The target was a bacterial protein containing a ParE-like toxin domain, and the binder was a nanobody.

Target sequence: MRHFASPSYWECYERLPENIRNIANKNFKLLKTNPSLPSLHLKKVKRYYSVRIGMKYRALGIGIKEGILWFWIGTHSEYDKIISQIG

Starting nanobody: QVQLQESGGGLVQAGSSLRLACAATGSTIRNYSMGWYRQAPGKQRGMVAIIVILGITLYADSVKGRFTISRDNAKNTVYLQMNSLKPEDTATYYCHAYDLDSDSDDDDENQYWGQGTQVTVSS

The predicted pose of the binder on its target:
């Protein structure tokens, strides 16, 4: 096992449009079964992991003992702001 | 290289509260994902609570609403406030640090453990 979602991730998730929630669910399943799949764009930026959710959304995670704790999901523009502030 | 020292364990009655502390030396905890794990006799060590560098937390379902993890970067210390304790919370509680700045792909080289503190909850 390698992927977890925090309560803060689910709070962000519930605010997403329904079609984006569906893409996020699909991508989370793919992370568990085929994490190297290029469409996921899984990458590490400094201390954080990111994955693409459709064209305009991203999710953020951080390393823990068990793997990656995903703590946020939102628009690409919000992602850029967060990365500039925390990184 | 971080060294972790737990304290605050003990023997208490069900319904009581305890506060565990994990003092870190050798490195600032700012660069680590910190956590509390527990192991009861005959069981595998399991996650209780994790707090990452942004203050984001994750809890095991069995402790949600009863336990609170926190960190004090000025004191280089992580706490676990344990309320409404139950006999099933009886375990050795270990502090854990995961190094976020390590270049190693080997998870064992990225982790540090304390020696553990015993919590026993009698009915």
């Amino acid at each position: 096992m390698r992927h977890f979602a925090s309560p803060s991730y689910w709070e962000c998730y519930e605010r997403l449009p329904e079609n984006i929630r569906n893409i996020a669910n699909k991508n989370f399943k793919l992370l568990k079964t085929n994490p190297s799949l290029p469409s996921l764009h899984l990458k590490k930026v400094k201390r954080y992991y990111s994955v693409r959710i459709g064209m305009k959304y991203r999710a953020l995670g951080i390393g823990i003992k068990e793997g990656i704790l995903w703590f946020w999901i939102g628009t690409h523009s919000e992602y850029d702001k967060i990365i500039s502030q925390i990184g | 290289q971080v060294q972790l020292q737990e304290s605050g364990g003990g023997l208490v009655q069900a319904g009581s509260s305890l506060r565990l502390a994990c003092a870190a030396t050798g490195s600032t905890i700012r660069n680590y994902s910190m956590g509390w794990y527990r192991q009861a006799p005959g069981k595998q060590r399991g996650m209780v609570a994790i707090i990452v560098i942004l203050g984001i937390t994750l809890y095991a379902d069995s402790v949600k609403g009863r336990f609170t993890i926190s960190r004090d970067n000025a004191k280089n210390t992580v706490y676990l406030q344990m309320n409404s304790l139950k006999p099933e919370d009886t375990a050795t509680y270990y502090c854990h640090a995961y190094d976020l700045d390590s270049d190693s792909d080997d998870d064992d080289e990225n982790q540090y453990w304390g020696q553990g503190t015993q919590v026993t909850v009698s009915s």

The site combined a hydrophobic strand surface (target F4, Y48, I62, I64, L69 and F71) with charged loop residues (target R47, K65 and E66). The nanobody's CDR2 covered much of the hydrophobic part, while CDR3 reached R47 and K65. Numbering runs sequentially along each chain and follows no antibody scheme.

Nothing was measured: the structures and all effects on binding came from a computational model.

## Mutant 1: V52A

Computationally, the binder carrying V52A in CDR2 bound favorably compared with the starting design. Alanine still touched target I62, as valine had. Binder I56 gained target L69, and the binder's R30 backbone formed a hydrogen bond to target R47. The smaller side chain may have let the loops settle closer. This became the working design.

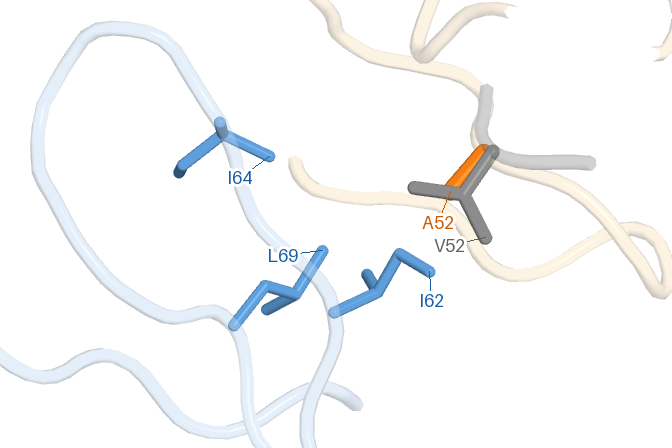
V52A near target I62, I64 and L69, with the old side chain gray, the new one orange and target residues blue. The close-ups each come from a single predicted structure, whose polar contacts are dashed; the text follows the consensus of the predictions, so the two can differ.

## Mutant 2: L100H

The model suggested that L100H in CDR3 severely hindered recognition of the target. Histidine met the same target residues as leucine (R47, I62 and G63), though the binder's R30 hydrogen bond disappeared. The contacts hardly explained so large a drop, but a polar ring may have suited I62 less well. Leucine stayed.

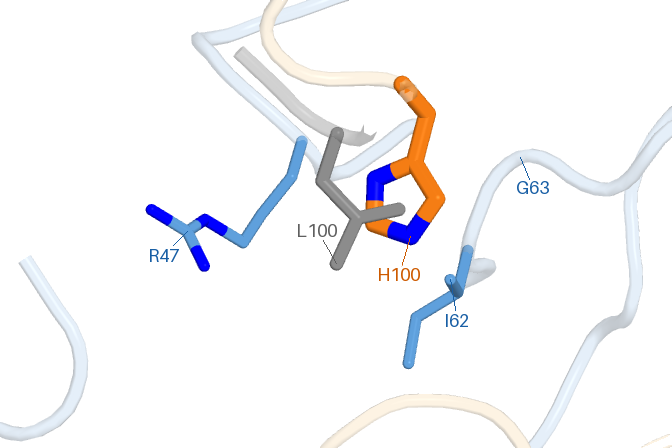
L100H with target R47, I62 and G63.

## Mutant 3: S33D, I50T, I56L

With S33D, I50T and I56L, the binder was predicted to grip far worse, and no reliable complex emerged. Binder S33 had hydrogen-bonded to the target's G63 backbone, I50 had rested on target I64, and I56 on target L69 and F71. Added charge and polarity probably suited this greasy surface poorly, but no single change could be blamed. All were discarded.

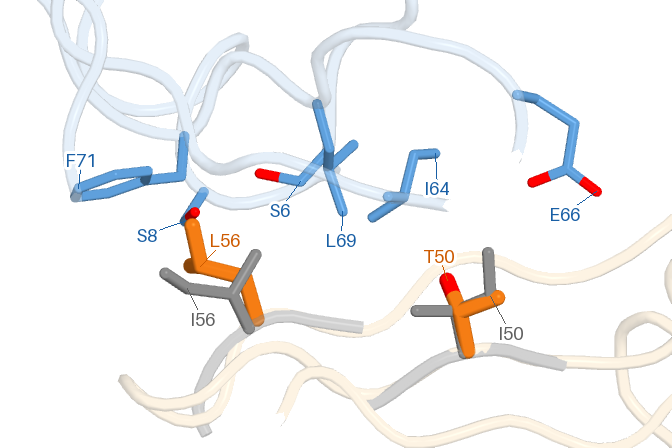
I56L and I50T laid onto the earlier pose, with target I64, L69 and F71.

## Mutant 4: N31T

In the model, N31T in CDR1 left the binder about as sticky as the working design. Threonine lay against target R47 where asparagine had hydrogen-bonded to it, and the bond from binder R30 went too. Neither bond seemed essential. The change was not kept.

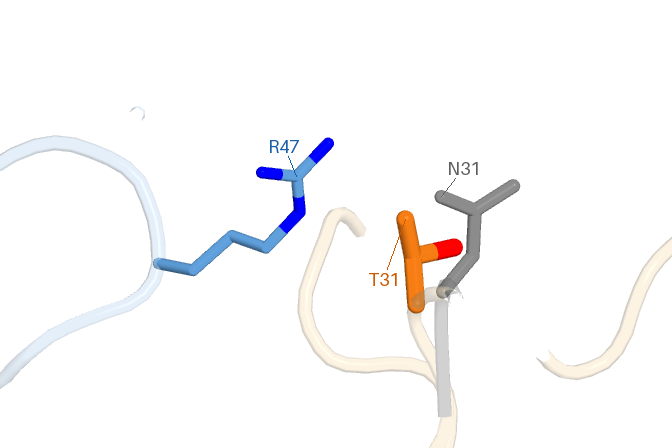
N31T beside target R47.

## Mutant 5: I53W, H96D

The binder carrying I53W and H96D was computed to bind far less favorably, with no dependable pose. In the starting design, I53 had touched target Y48 and I62, and H96 had lain against target K65. Tryptophan may have been too bulky, or aspartate a poor packing partner despite its complementary charge. Both were dropped.

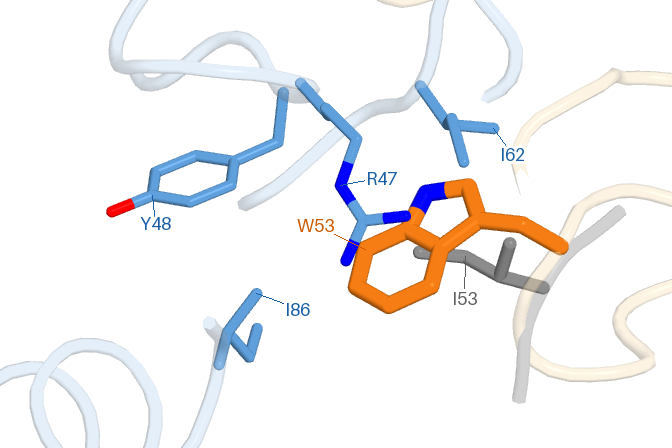
I53W with target R47, Y48, I62 and I86.

## Mutant 6: S33V, N110L

The model indicated that S33V and N110L together enhanced recognition. In CDR1, V33 traded serine's hydrogen bond to the target's G63 backbone for packing against target I64. In CDR3, L110 reached target R47, whereas asparagine had lacked a consistent partner.

Binder I50 also gained target L69, and I56 gained target I62, while binder R30 and N31 lost their hydrogen bonds to target R47. Broader nonpolar contact apparently outweighed those losses. Both changes joined the working design, with the credit shared.

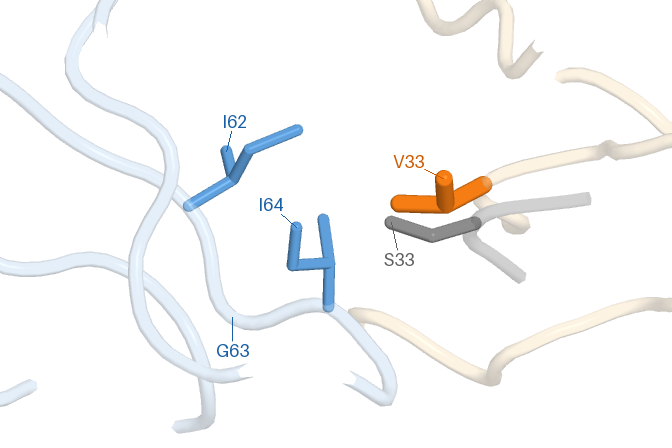
S33V with target I62, G63 and I64.

## Mutant 7: L58I, L100F, S104D

With L58I, L100F and S104D, the predicted grip was much worse. In CDR2, I58 kept leucine's contacts with target F4 and L69. F100 swapped target I62 for R47, and D104 lost serine's backbone hydrogen bond to that arginine. Binder I50 and I56 also gave up their recent gains, suggesting disturbed hydrophobic packing. None was retained.

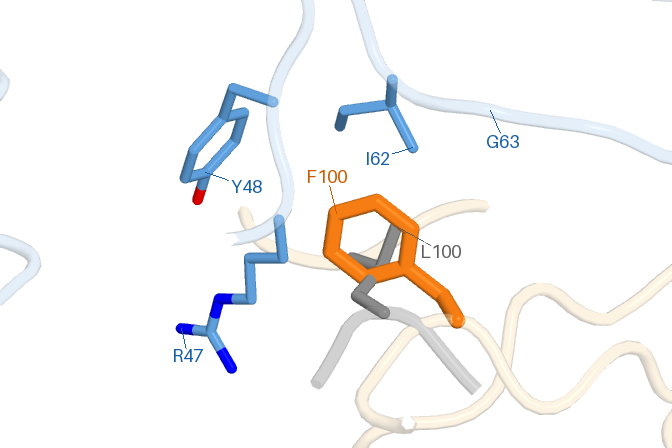
L100F with target R47, Y48, I62 and G63.

## Mutant 8: L54A, D99N, L100I

L54A, D99N and L100I made the modelled binder far less sticky, and it docked differently. Binder L54 had covered target F71 and I86, whereas alanine touched target Y48. Position 100 moved from target Y48 and I62 to I64, and position 99 lost its faint contact with target R47. Losing the two leucines plausibly unseated the binder, so the working design stood.

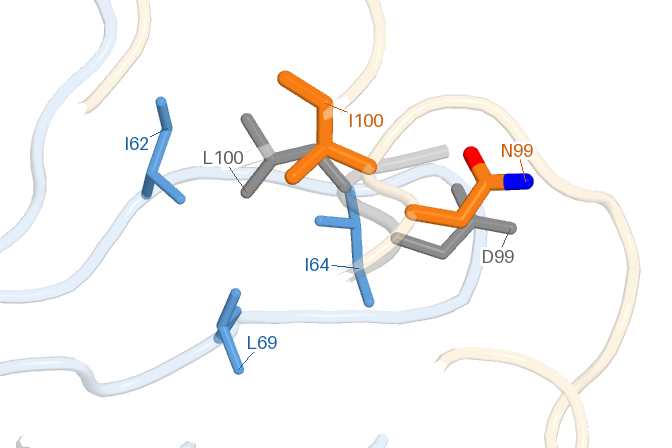
L100I and D99N near target I62, I64 and L69, with the old binder laid onto the new pose.

## Mutant 9: G55N, D101N

Computationally, the binder carrying G55N and D101N bound comparably to the working design. Position 55 made no lasting target contact with either residue. D101 had only grazed target K46, and asparagine grazed K46 and Y48, so that charge seemed to matter little at this stage. Neither change was adopted.

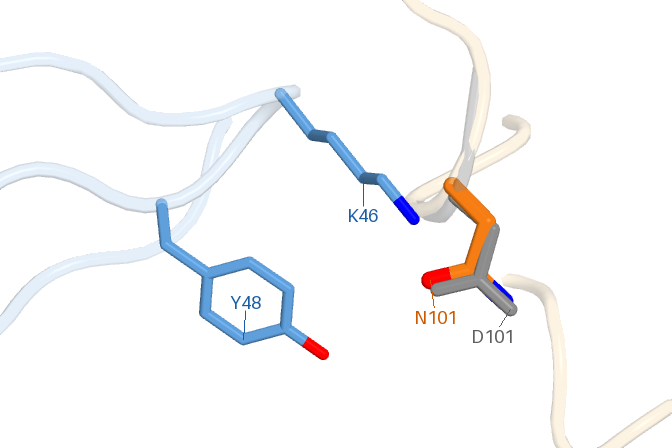
D101N beside target K46 and Y48.

## Mutant 10: D99S, D107E, Q111S

The model suggested that D99S, D107E and Q111S, all in CDR3, improved recognition. E107 formed a salt bridge with target K65, where the shorter aspartate had made no stable contact. S111 gave up glutamine's packing on that lysine, and position 99 still only brushed target R47. Glutamate's extra reach was a plausible explanation, though it was never tested alone. All three were carried forward.

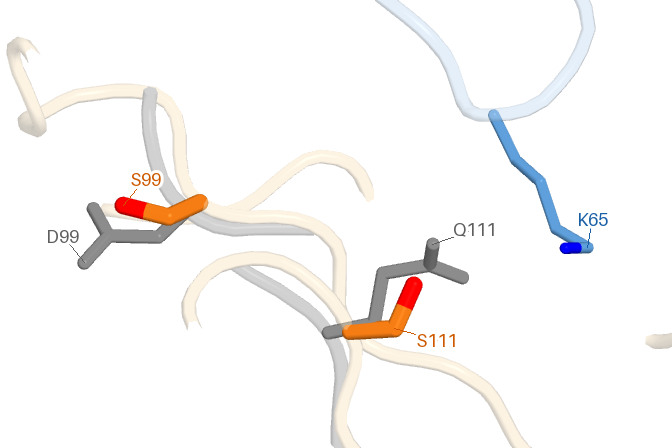
D99S and Q111S with target K65.

## Mutant 11: L58I, L110W

With L58I and L110W, the binder was expected to grip much worse, and the model could not place it confidently. Binder L58 had sat on target F4 and L69, and L110 on target R47. Either isoleucine's branching near the backbone or tryptophan's bulk could have spoiled the fit. Both leucines stayed.

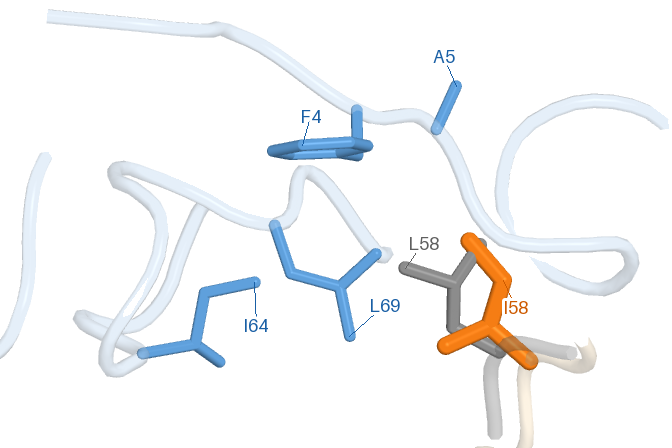
L58I with target F4, A5, I64 and L69.

## Mutant 12: L58M, L100D

L58M and L100D rendered the binder far less sticky in the prediction. Methionine preserved the contacts with target F4 and L69. D100 left target I62, touching G63 and making a backbone hydrogen bond with K44 instead. Binder L54 lost target I86, and D105 lost its salt bridge to target K44. An acid apparently could not replace leucine's packing, even near basic residues, though methionine may have contributed. The pair was rejected.

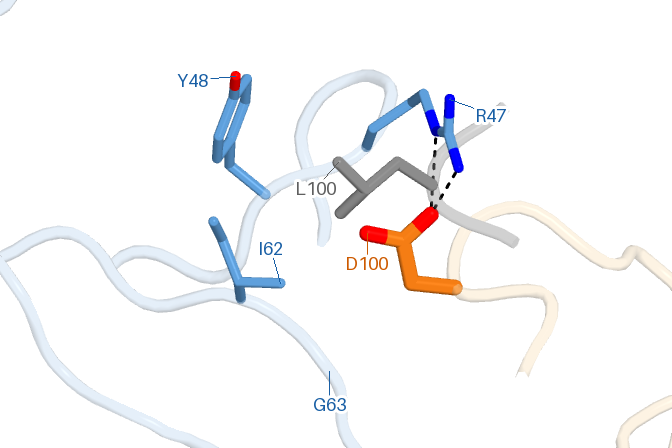
L100D with target R47, Y48, I62 and G63.

## Mutant 13: Y98L, L100K, S104D

The binder carrying Y98L, L100K and S104D had far less favorable predicted binding. Binder Y98 had spanned target G63, I64 and K65, but leucine reached only I64. K100 left target I62 and put its positive charge near target K44. D104 lost serine's glancing contact with target R47, and binder D105 lost its salt bridge there. Reduced coverage and repulsion were both plausible causes, and nothing was kept.

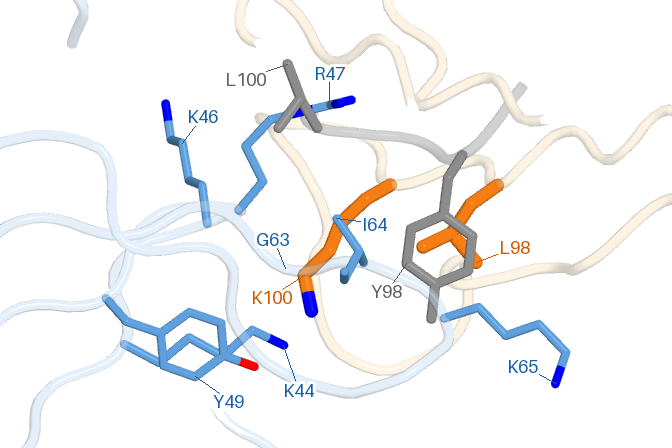
Y98L and L100K with target K44, R47, G63, I64 and K65.

## Mutant 14: L100W, D101E, S104T

According to the model, L100W, D101E and S104T badly hindered recognition, leaving no trustworthy pose. In the working design, L100 touched target I62, D101 now formed a salt bridge with target K46, and S104 skimmed target R47. Tryptophan was the most drastic change and the natural suspect, given earlier results at position 100, but it was not isolated. All were set aside.

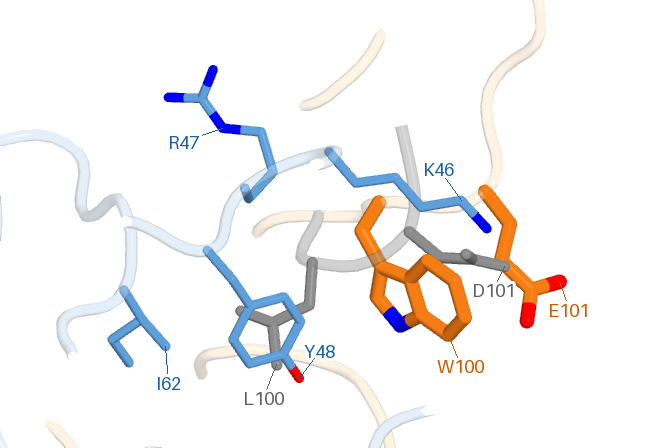
L100W and D101E laid onto the earlier pose, with target K46, R47, Y48 and I62.

## Mutant 15: L58P

With L58P, the computed grip was far worse, and no convincing complex formed. Leucine had bridged target F4 and L69. Proline is shorter and lacks a backbone NH, so it may have both removed that packing and distorted the end of CDR2. Leucine remained.

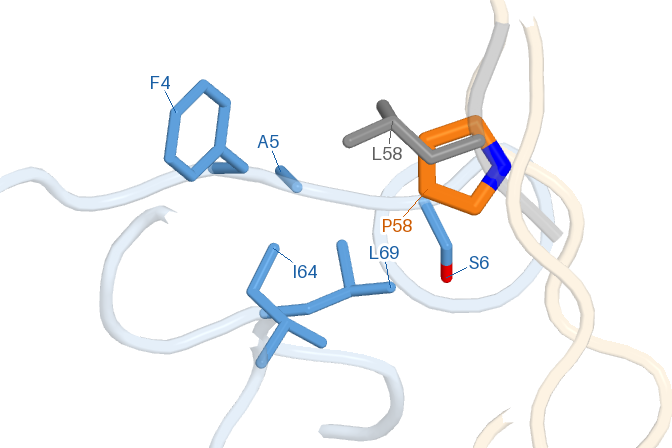
L58P laid onto the earlier pose, with target F4, I64 and L69.

## Mutant 16: I56Y

I56Y made the binder much less sticky in the model. Isoleucine had nestled among target I62, L69 and F71. Tyrosine kept only F71 and reached target S8, while neighboring binder L54 lost target F71 and I86. The ring seemed too large for this spot, and it was not kept.

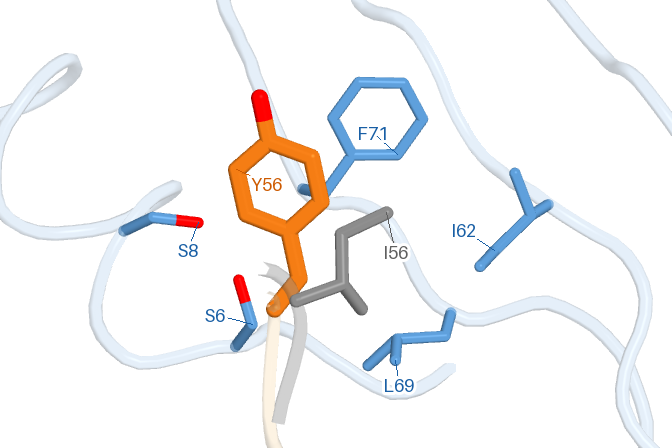
I56Y with target S8, I62, L69 and F71.

## What the target wants

The best design was mutant 10, carrying S33V, V52A, D99S, D107E, N110L and Q111S. It had a confidently modelled interface and far better predicted binding than the start.

Final sequence: QVQLQESGGGLVQAGSSLRLACAATGSTIRNYVMGWYRQAPGKQRGMVAIIAILGITLYADSVKGRFTISRDNAKNTVYLQMNSLKPEDTATYYCHAYSLDSDSDDEDELSYWGQGTQVTVSS

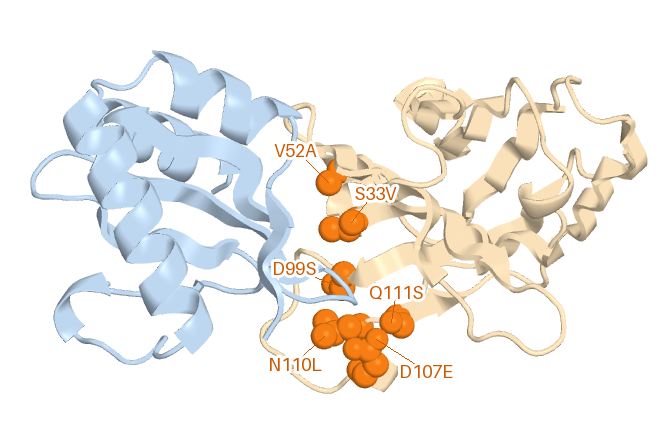
The final complex, with the target pale blue, the binder pale orange and changed side chains as orange spheres.

The predictions favored compact aliphatic side chains over the target's hydrophobic surface. Binder V33, I50, L54, I56, L58 and L100 together covered target F4, I62, I64, L69, F71 and I86, and a small alanine was preferred to valine at binder position 52.

Around that core, the favored design placed binder acids against target bases: D101 with K46, D105 with K44 and R47, and E107 with K65. Binder Y98, H96 and framework W113 also packed against target K65, L110 lay on target R47, and framework Y37 hydrogen-bonded to target E66.

The predictions argued against tyrosine at binder position 56, proline at 58 and histidine at 100, each tested alone. Every mutant that replaced L58 or L100 fared far worse, although most carried other changes too. They favored keeping those leucines and placing acids around the hydrophobic patch rather than on it.